The target is an AMP-binding enzyme from the Terrabacteria group.

Target sequence: MARRDESGYMWIVDRKKDIIITGGVNVYPREIEDVLTACPQVADAAVVGVPHPEWGETVAALVVPRDESDPPDAEQIKDFCRQRLADYKVPRLIKFASAIPRNPTGKVLKEDVKKFF

Starting minibinder: SLEELRDKYIDEGIEKFENLAKENGFKNLNFSEEDKKLIRELFKKYKDPDEIVKEALKNGIVDNEFMAKRLVEIIYKELLKRLEQ

Predicted structure:
């Protein structure tokens, strides 16, 4: 997938296979990941779609707290997202981990992230 | 009457759909009384759920086909459950 910045330059943000479809609406993980990593209490994050019986998929986030001894709770993260995202884009499922699964080049392994849900 | 009871169960299905949608962040799916009246009339007029889905979309009751199918499915399941008793 490609997006255009205000100068008209194009760059790739999300893979087509990683786009989440919830209730017939496309949700782009990179948009939500950018919001999550702007949260002061979040060191890293990955966003995936997980199966949902009513809506096909729902939005799930795996979050690495910046301080493992004082992590935020899921509602604090959801509140931060609600201020910056339309409501259906806010993760319904949030889980915490010490690291996001990545390959040696640093790419997030989304199928491994899904296994947390 | 059977018609009044059927309308009651359709309304219950609508409310179930609204609650599920709100939980997932689709807060703009609050149906007006005019929308509910139209939904009841569609279920009275058509036996085929696909025709109800088509008309719900045409009349702007829901924004996309997925939502229309889900709405119709929830209402139909409620009707089937209640009226078979």
């Amino acid at each position: 997938m490609a997006r255009r910045d205000e100068s008209g330059y194009m760059w790739i943000v999300d893979r087509k296979k990683d786009i989440i479809i919830t209730g017939g609406v496309n949700v782009y993980p990179r948009e939500i990941e950018d919001v999550l990593t702007a949260c002061p209490q979040v060191a890293d994050a990955a966003v995936v779609g997980v199966p949902h019986p009513e809506w096909g998929e729902t939005v799930a986030a795996l979050v690495v707290p910046r301080d493992e001894s004082d992590p935020p709770d899921a509602e604090q993260i959801k509140d931060f997202c609600r201020q910056r995202l339309a409501d259906y884009k806010v993760p319904r499922l949030i889980k915490f981990a010490s690291a996001i699964p990545r390959n040696p080049t640093g790419k997030v392994l989304k199928e491994d992230v899904k296994k947390f849900f | 009457s059977l018609e009044e009871l059927r309308d009651k169960y359709i309304d219950e299905g609508i409310e179930k759909f609204e609650n599920l949608a709100k939980e997932n962040g689709f807060k703009n799916l609050n149906f007006s009384e005019e929308d509910k009246k139209l939904i009841r009339e569609l279920f009275k007029k058509y036996k085929d759920p696909d025709e109800i889905v088509k008309e719900a979309l045409k009349n702007g009751i829901v924004d996309n086909e997925f939502m229309a199918k889900r709405l119709v499915e929830i209402i139909y399941k409620e009707l089937l459950k209640r009226l078979e008793q």

Every structure and outcome below is a computer prediction, and no binding was measured.

## Mutant 1

After the swap F26A, is the binder predicted to bind more or less avidly?

Result: Far less avidly, it seems. The binder's F26, in the loop after helix 1, rests against target T22, G23, W55 and Y88. With alanine there, the model cannot place the binder reliably, which suggests that the ring anchors the interface. The starting design remains the incumbent.

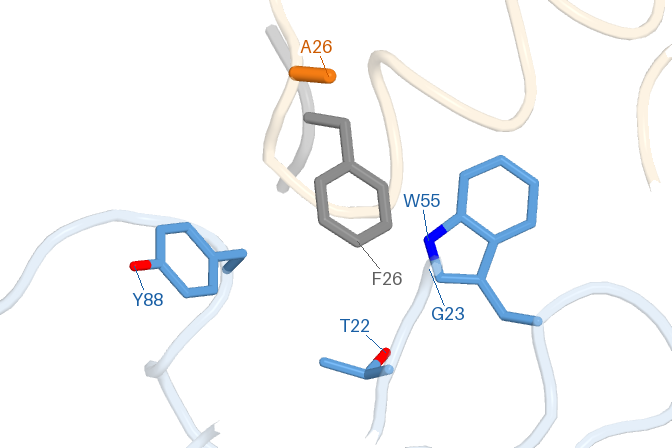
F26A beside target T22, G23, W55 and Y88, with the old side chain gray, the new one orange and the target's residues blue. The close-ups each come from a single predicted structure, whose polar contacts are dashed; the text counts only contacts that most of the models share.

## Mutant 2

Is R70Q predicted to help or harm binding?

Result: Neither, really. In binder helix 4, R70 forms a salt bridge with target E54, hydrogen-bonds to its backbone and touches both E54 and W55. Glutamine keeps everything but the salt bridge, and binder F66 gains contact with E54. The charge pair therefore looks dispensable, though the incumbent keeps R70.

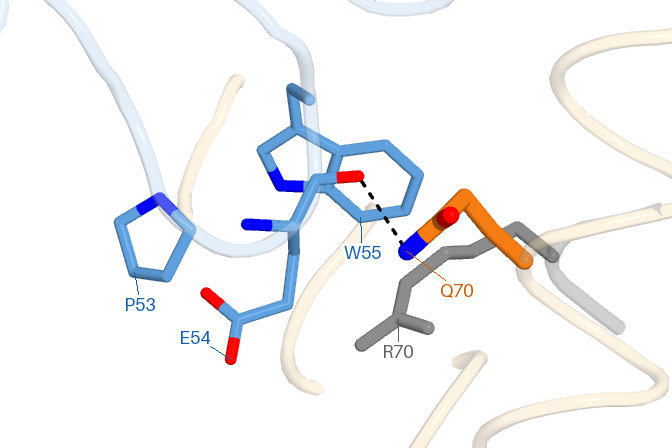
R70Q with target P53, E54 and W55.

## Mutant 3

Would D63E make the modelled binding any different from the incumbent's?

Result: No, essentially no different. Neither acid makes lasting contact with the target from this binder loop, so the extra methylene has little to act on. D63 stays.

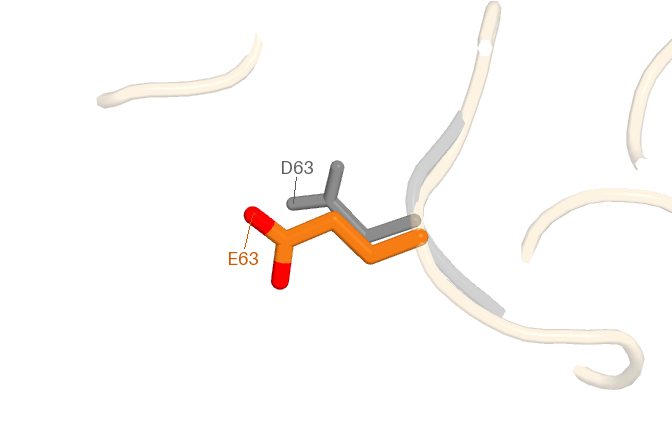
D63E, with no target residue near enough to draw.

## Mutant 4

After F17V, is binding expected to be more or less avid?

Result: Less avid, it seems. F17, in binder helix 1, lies against target W55, which the shorter valine no longer steadily reaches. The salt bridge from binder R70 to target E54 also goes, but mutant 2 tolerated that, so the lost ring contact is the likelier cause. F17 stays.

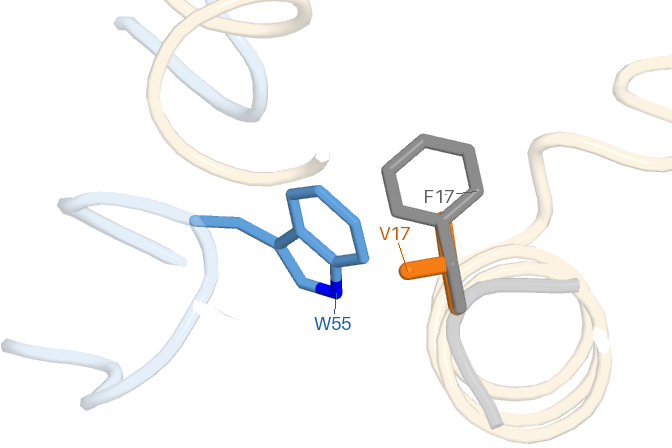
F17V beside target W55.

## Mutant 5

Do E23M and R70G together help or harm predicted binding?

Result: They harm it greatly, and no dependable complex emerges. In helix 1, binder E23 hydrogen-bonds to target R92 through its backbone, which methionine could in principle also do. Glycine at 70 removes the side chain that meets target E54 and W55, and may loosen helix 4. Neither swap can be blamed alone, and both are dropped.

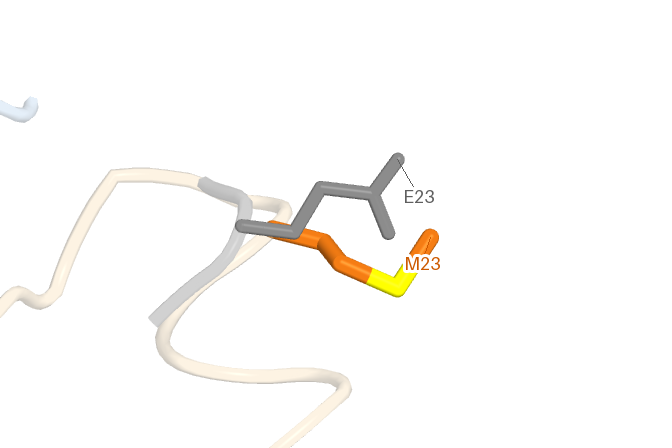
E23M, laid onto the earlier design's pose, with no target residue near enough to draw.

## Mutant 6

Would V53A with M67Q change how strongly the binder is predicted to bind?

Result: Yes, it is predicted to bind more strongly. Binder position 53, in helix 3, has no lasting target contact before or after. In helix 4, M67 leans against target G23 and W55, whereas Q67 hydrogen-bonds to the backbone of G23. Binder N64 also gains a bond to the backbone of target G24.

Glycines leave their backbone accessible, so amide partners plausibly suit this target loop, although the two swaps were not tested apart. Both carry forward in the new incumbent.

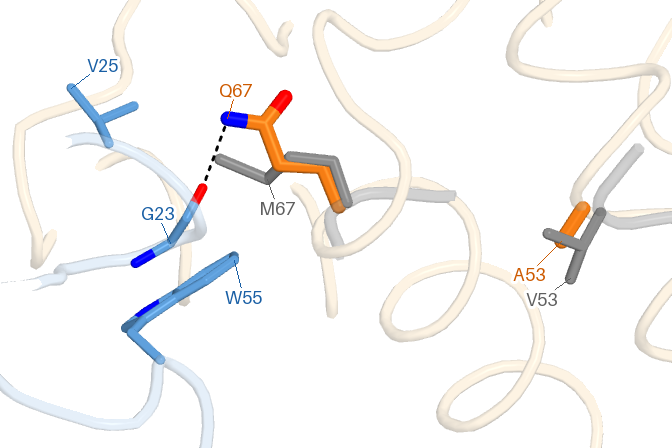
M67Q and V53A, with target G23, V25 and W55.

## Mutant 7

After L20I, does the modelled binder hold the target more or less avidly?

Result: More avidly, it seems. Either side chain, in binder helix 1, sits against target E54 and W55. The swap costs hydrogen bonds from this position's backbone to W55 and from binder N24 to target T22. In exchange, binder F26 reaches target V25 and binder L29 reaches W55.

Isoleucine's different branching may let the neighboring nonpolar groups settle closer, outweighing the lost bonds. I20 joins the incumbent.

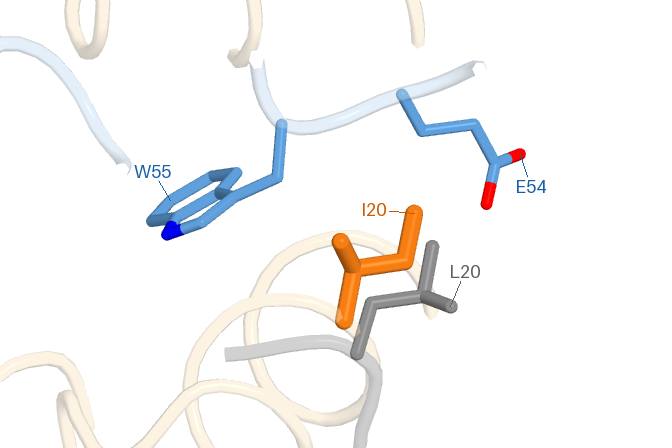
L20I with target E54 and W55.

## Mutant 8

Is N24Q expected to help or harm binding?

Result: It should help. At the end of binder helix 1, N24 touches target W55 and hydrogen-bonds to T58. Glutamine does the same and also bonds to target H52, probably because its extra methylene brings the amide within reach. This mutant becomes the incumbent.

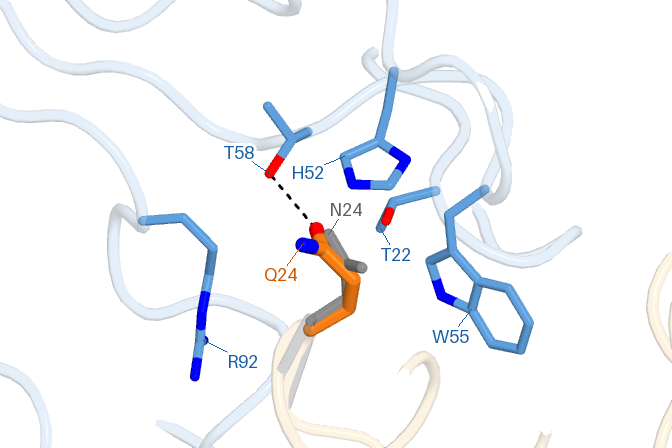
N24Q among target T22, H52, W55, T58 and R92.

## Mutant 9

Would A21D with F26N leave predicted binding any different from the incumbent's?

Result: Yes, far weaker, with no trustworthy placement of the binder. A21, in binder helix 1, sits against target W55, where a charged aspartate would probably be costly to bury. Asparagine at 26 gives up the ring that spans target T22, G23, V25, W55 and Y88. Mutant 1 suggests that losing the ring could be enough, so the effect of A21D is unresolved. Neither swap is kept.

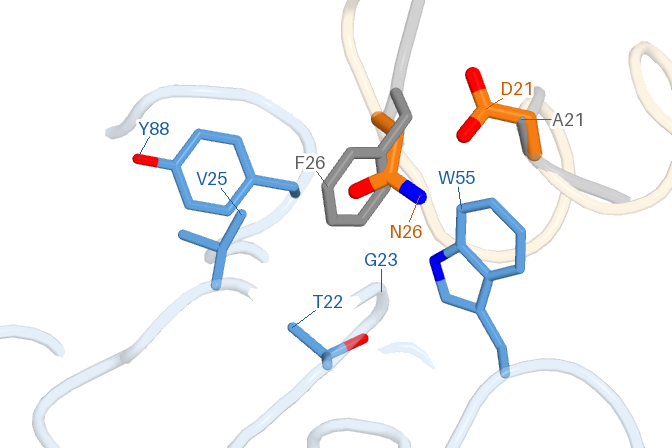
F26N and A21D, laid onto the earlier design's pose, with target T22, G23, V25, W55 and Y88.

## Mutant 10

After R6I, is the binder predicted to bind more or less avidly?

Result: Apparently neither; binding looks unchanged. Early in binder helix 1, neither arginine nor isoleucine engages the target, which probably explains why removing a charge matters so little. R6 stays.

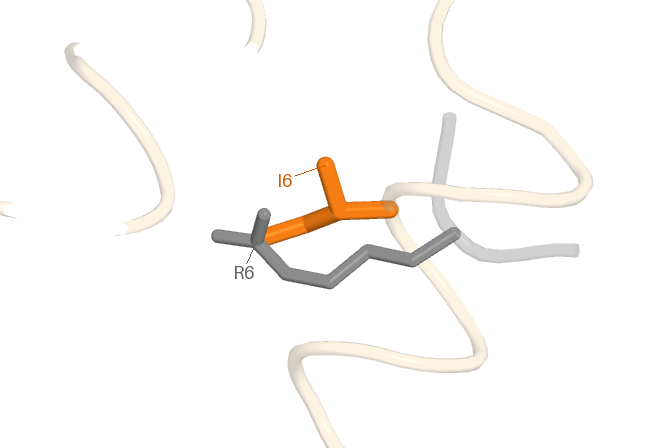
R6I, with no target residue close enough to show.

## Mutant 11

Does N28G help or harm binding in the model?

Result: Neither, really. Position 28 shares a binder loop with F26 but has no persistent target contact as either residue. The loop appears to tolerate glycine's flexibility here, and the incumbent keeps N28.

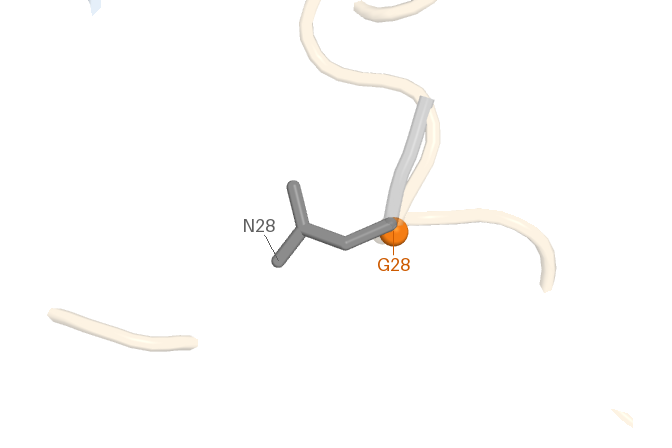
N28G, with no target residue within drawing range.

## Mutant 12

Would I20N alter the predicted strength of binding?

Result: Yes, it becomes far weaker. Binder I20 makes nonpolar contact with target E54 and W55. Asparagine still touches W55 and now hydrogen-bonds to E54, while binder Q24 gains contact with target H52, but binder L29 loses its hold on W55. The new bond evidently does not repay the loss of a hydrophobic side chain beside the tryptophan. I20 stays.

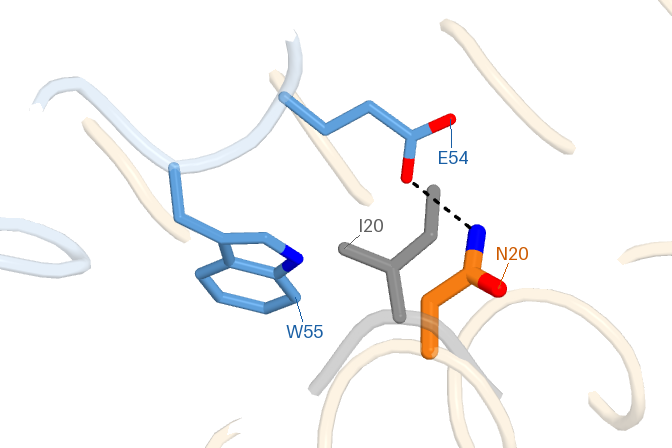
I20N with target E54 and W55.

## Mutant 13

After Q24F, should we expect more or less avid binding?

Result: Less avid, it seems. Phenylalanine still touches target H52, W55 and T58, but it cannot make the hydrogen bonds that binder Q24 makes to H52 and T58. A backbone-to-backbone bond between binder G25 and target Y88 disappears too. This site appears to reward a polar group of the right reach more than bulk, and Q24 stays.

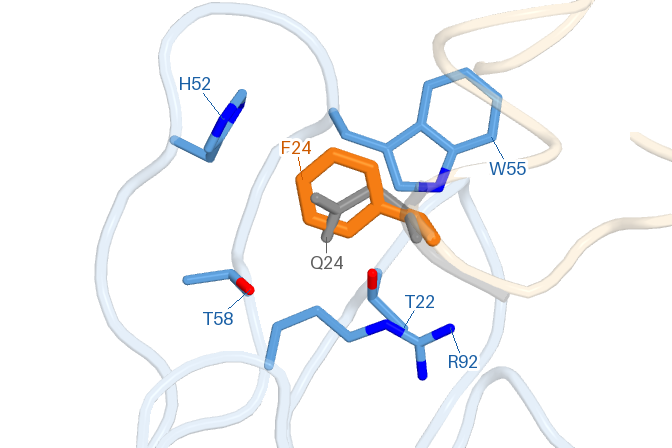
Q24F among target T22, H52, W55, T58 and R92.

## Mutant 14

Is G25Y predicted to help or harm binding?

Result: It harms it severely, and the model finds no convincing complex. Binder G25, just past helix 1, hydrogen-bonds backbone to backbone with target Y88. Glycine can adopt turns that strain other residues, so tyrosine may distort the loop or simply lack room. The incumbent keeps G25.

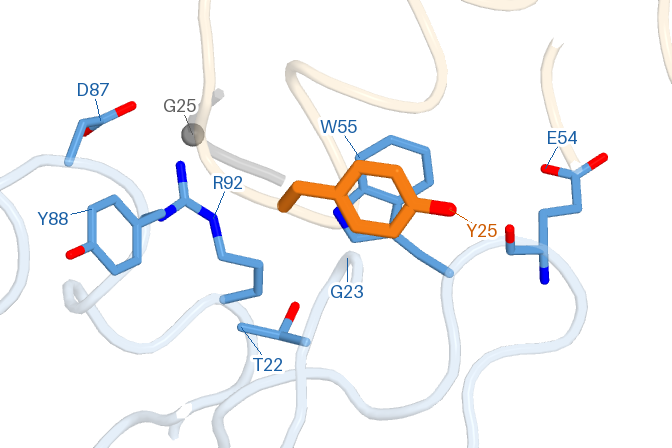
G25Y, laid onto the earlier design's pose, with target T22, G23, E54, W55, D87, Y88 and R92.

## Mutant 15

Would I20E with F26Q make the computed binding any different?

Result: Yes, far weaker, and the binder's position becomes uncertain. Glutamate at binder position 20 would put a negative charge next to target E54, while glutamine at 26 removes the ring between target W55 and Y88. Both positions fare badly in other mutants, so either swap could be responsible. Both are dropped.

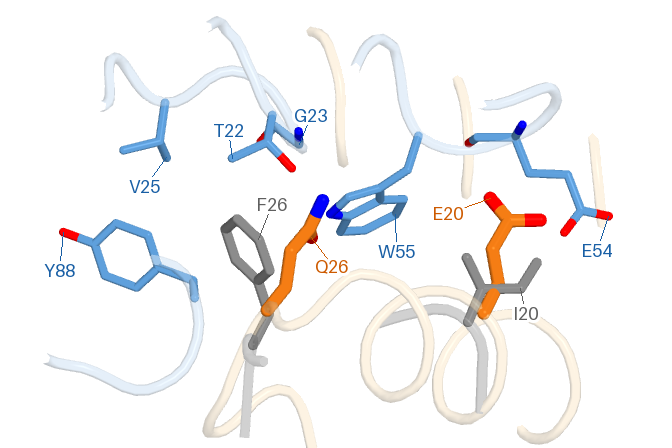
F26Q and I20E, laid onto the earlier design's pose, with target T22, G23, V25, E54, W55 and Y88.

## Mutant 16

After I20V and F26Y together, is predicted binding more or less avid?

Result: Far less avid, it seems. Binder V20 still meets target E54 and W55. Binder Y26 keeps target V25, W55 and Y88, but trades close contact with T22 and G23 for a hydrogen bond to the T22 backbone. Binder Q67 also comes to touch W55.

These modest shifts do not readily explain so large a drop. The hydroxyl may crowd the site, or valine may underfill its own, and this mutant cannot separate the two. The incumbent stands.

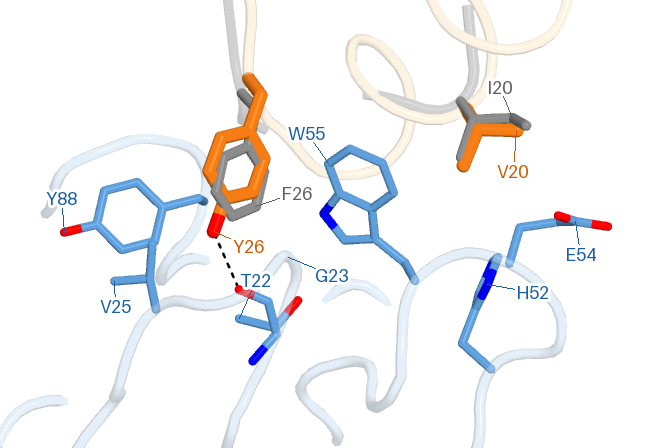
F26Y and I20V with target T22, G23, V25, H52, E54, W55 and Y88.

## Mutant 17

Does F26L help or harm the binder's expected binding?

Result: It harms it greatly, leaving no credible bound arrangement. Leucine is hydrophobic, but it is smaller than phenylalanine and not flat, so it probably cannot span target T22, G23, V25, W55 and Y88 in the same way. Greasiness alone does not seem sufficient, and F26 stays.

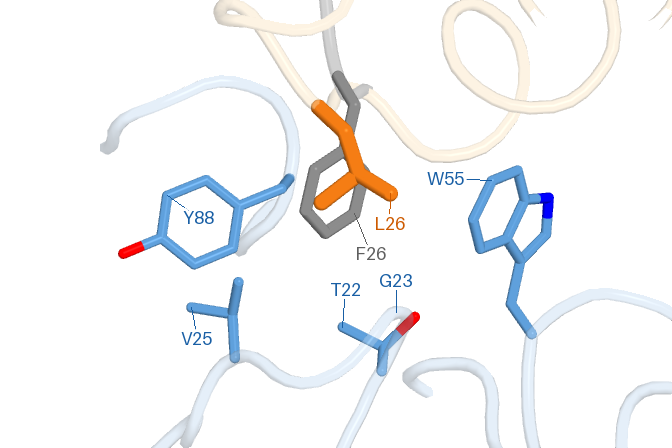
F26L with target T22, G23, V25, W55 and Y88.

## What the predictions favor

The best design is mutant 8, which carries L20I, N24Q, V53A and M67Q. It is predicted to bind far better than the start, with a confidently modelled interface.

Final sequence: SLEELRDKYIDEGIEKFENIAKEQGFKNLNFSEEDKKLIRELFKKYKDPDEIAKEALKNGIVDNEFQAKRLVEIIYKELLKRLEQ

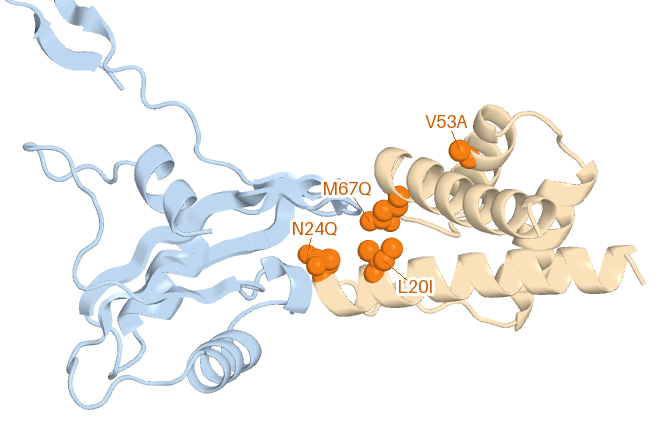
The whole final complex, with the target pale blue, the binder pale orange and the side chains that differ from the start as orange spheres.

The predictions favor a nonpolar cradle around target W55, formed by binder F17, I20, A21, F26, L29 and F66. Position 26 appears to need phenylalanine, since every mutant lacking it fares far worse, though only alanine and leucine were tried alone. Position 17 prefers its ring to valine, and position 20 prefers isoleucine to leucine or asparagine.

Around that cradle, they favor well-placed hydrogen bonds. Binder Q24 reaches target H52 and T58, and G25 meets the backbone of target Y88. Binder N64 and Q67 engage the backbone of the target's G23–G24 loop, although Q67 was only tested with V53A. At binder position 70, arginine and glutamine serve about equally, and the swaps tried at 6, 28 and 63 make little difference.

The changes to avoid are shrinking the rings at binder positions 17 and 26, making 20 polar, replacing the amide at 24 with a nonpolar ring, and putting bulk at 25.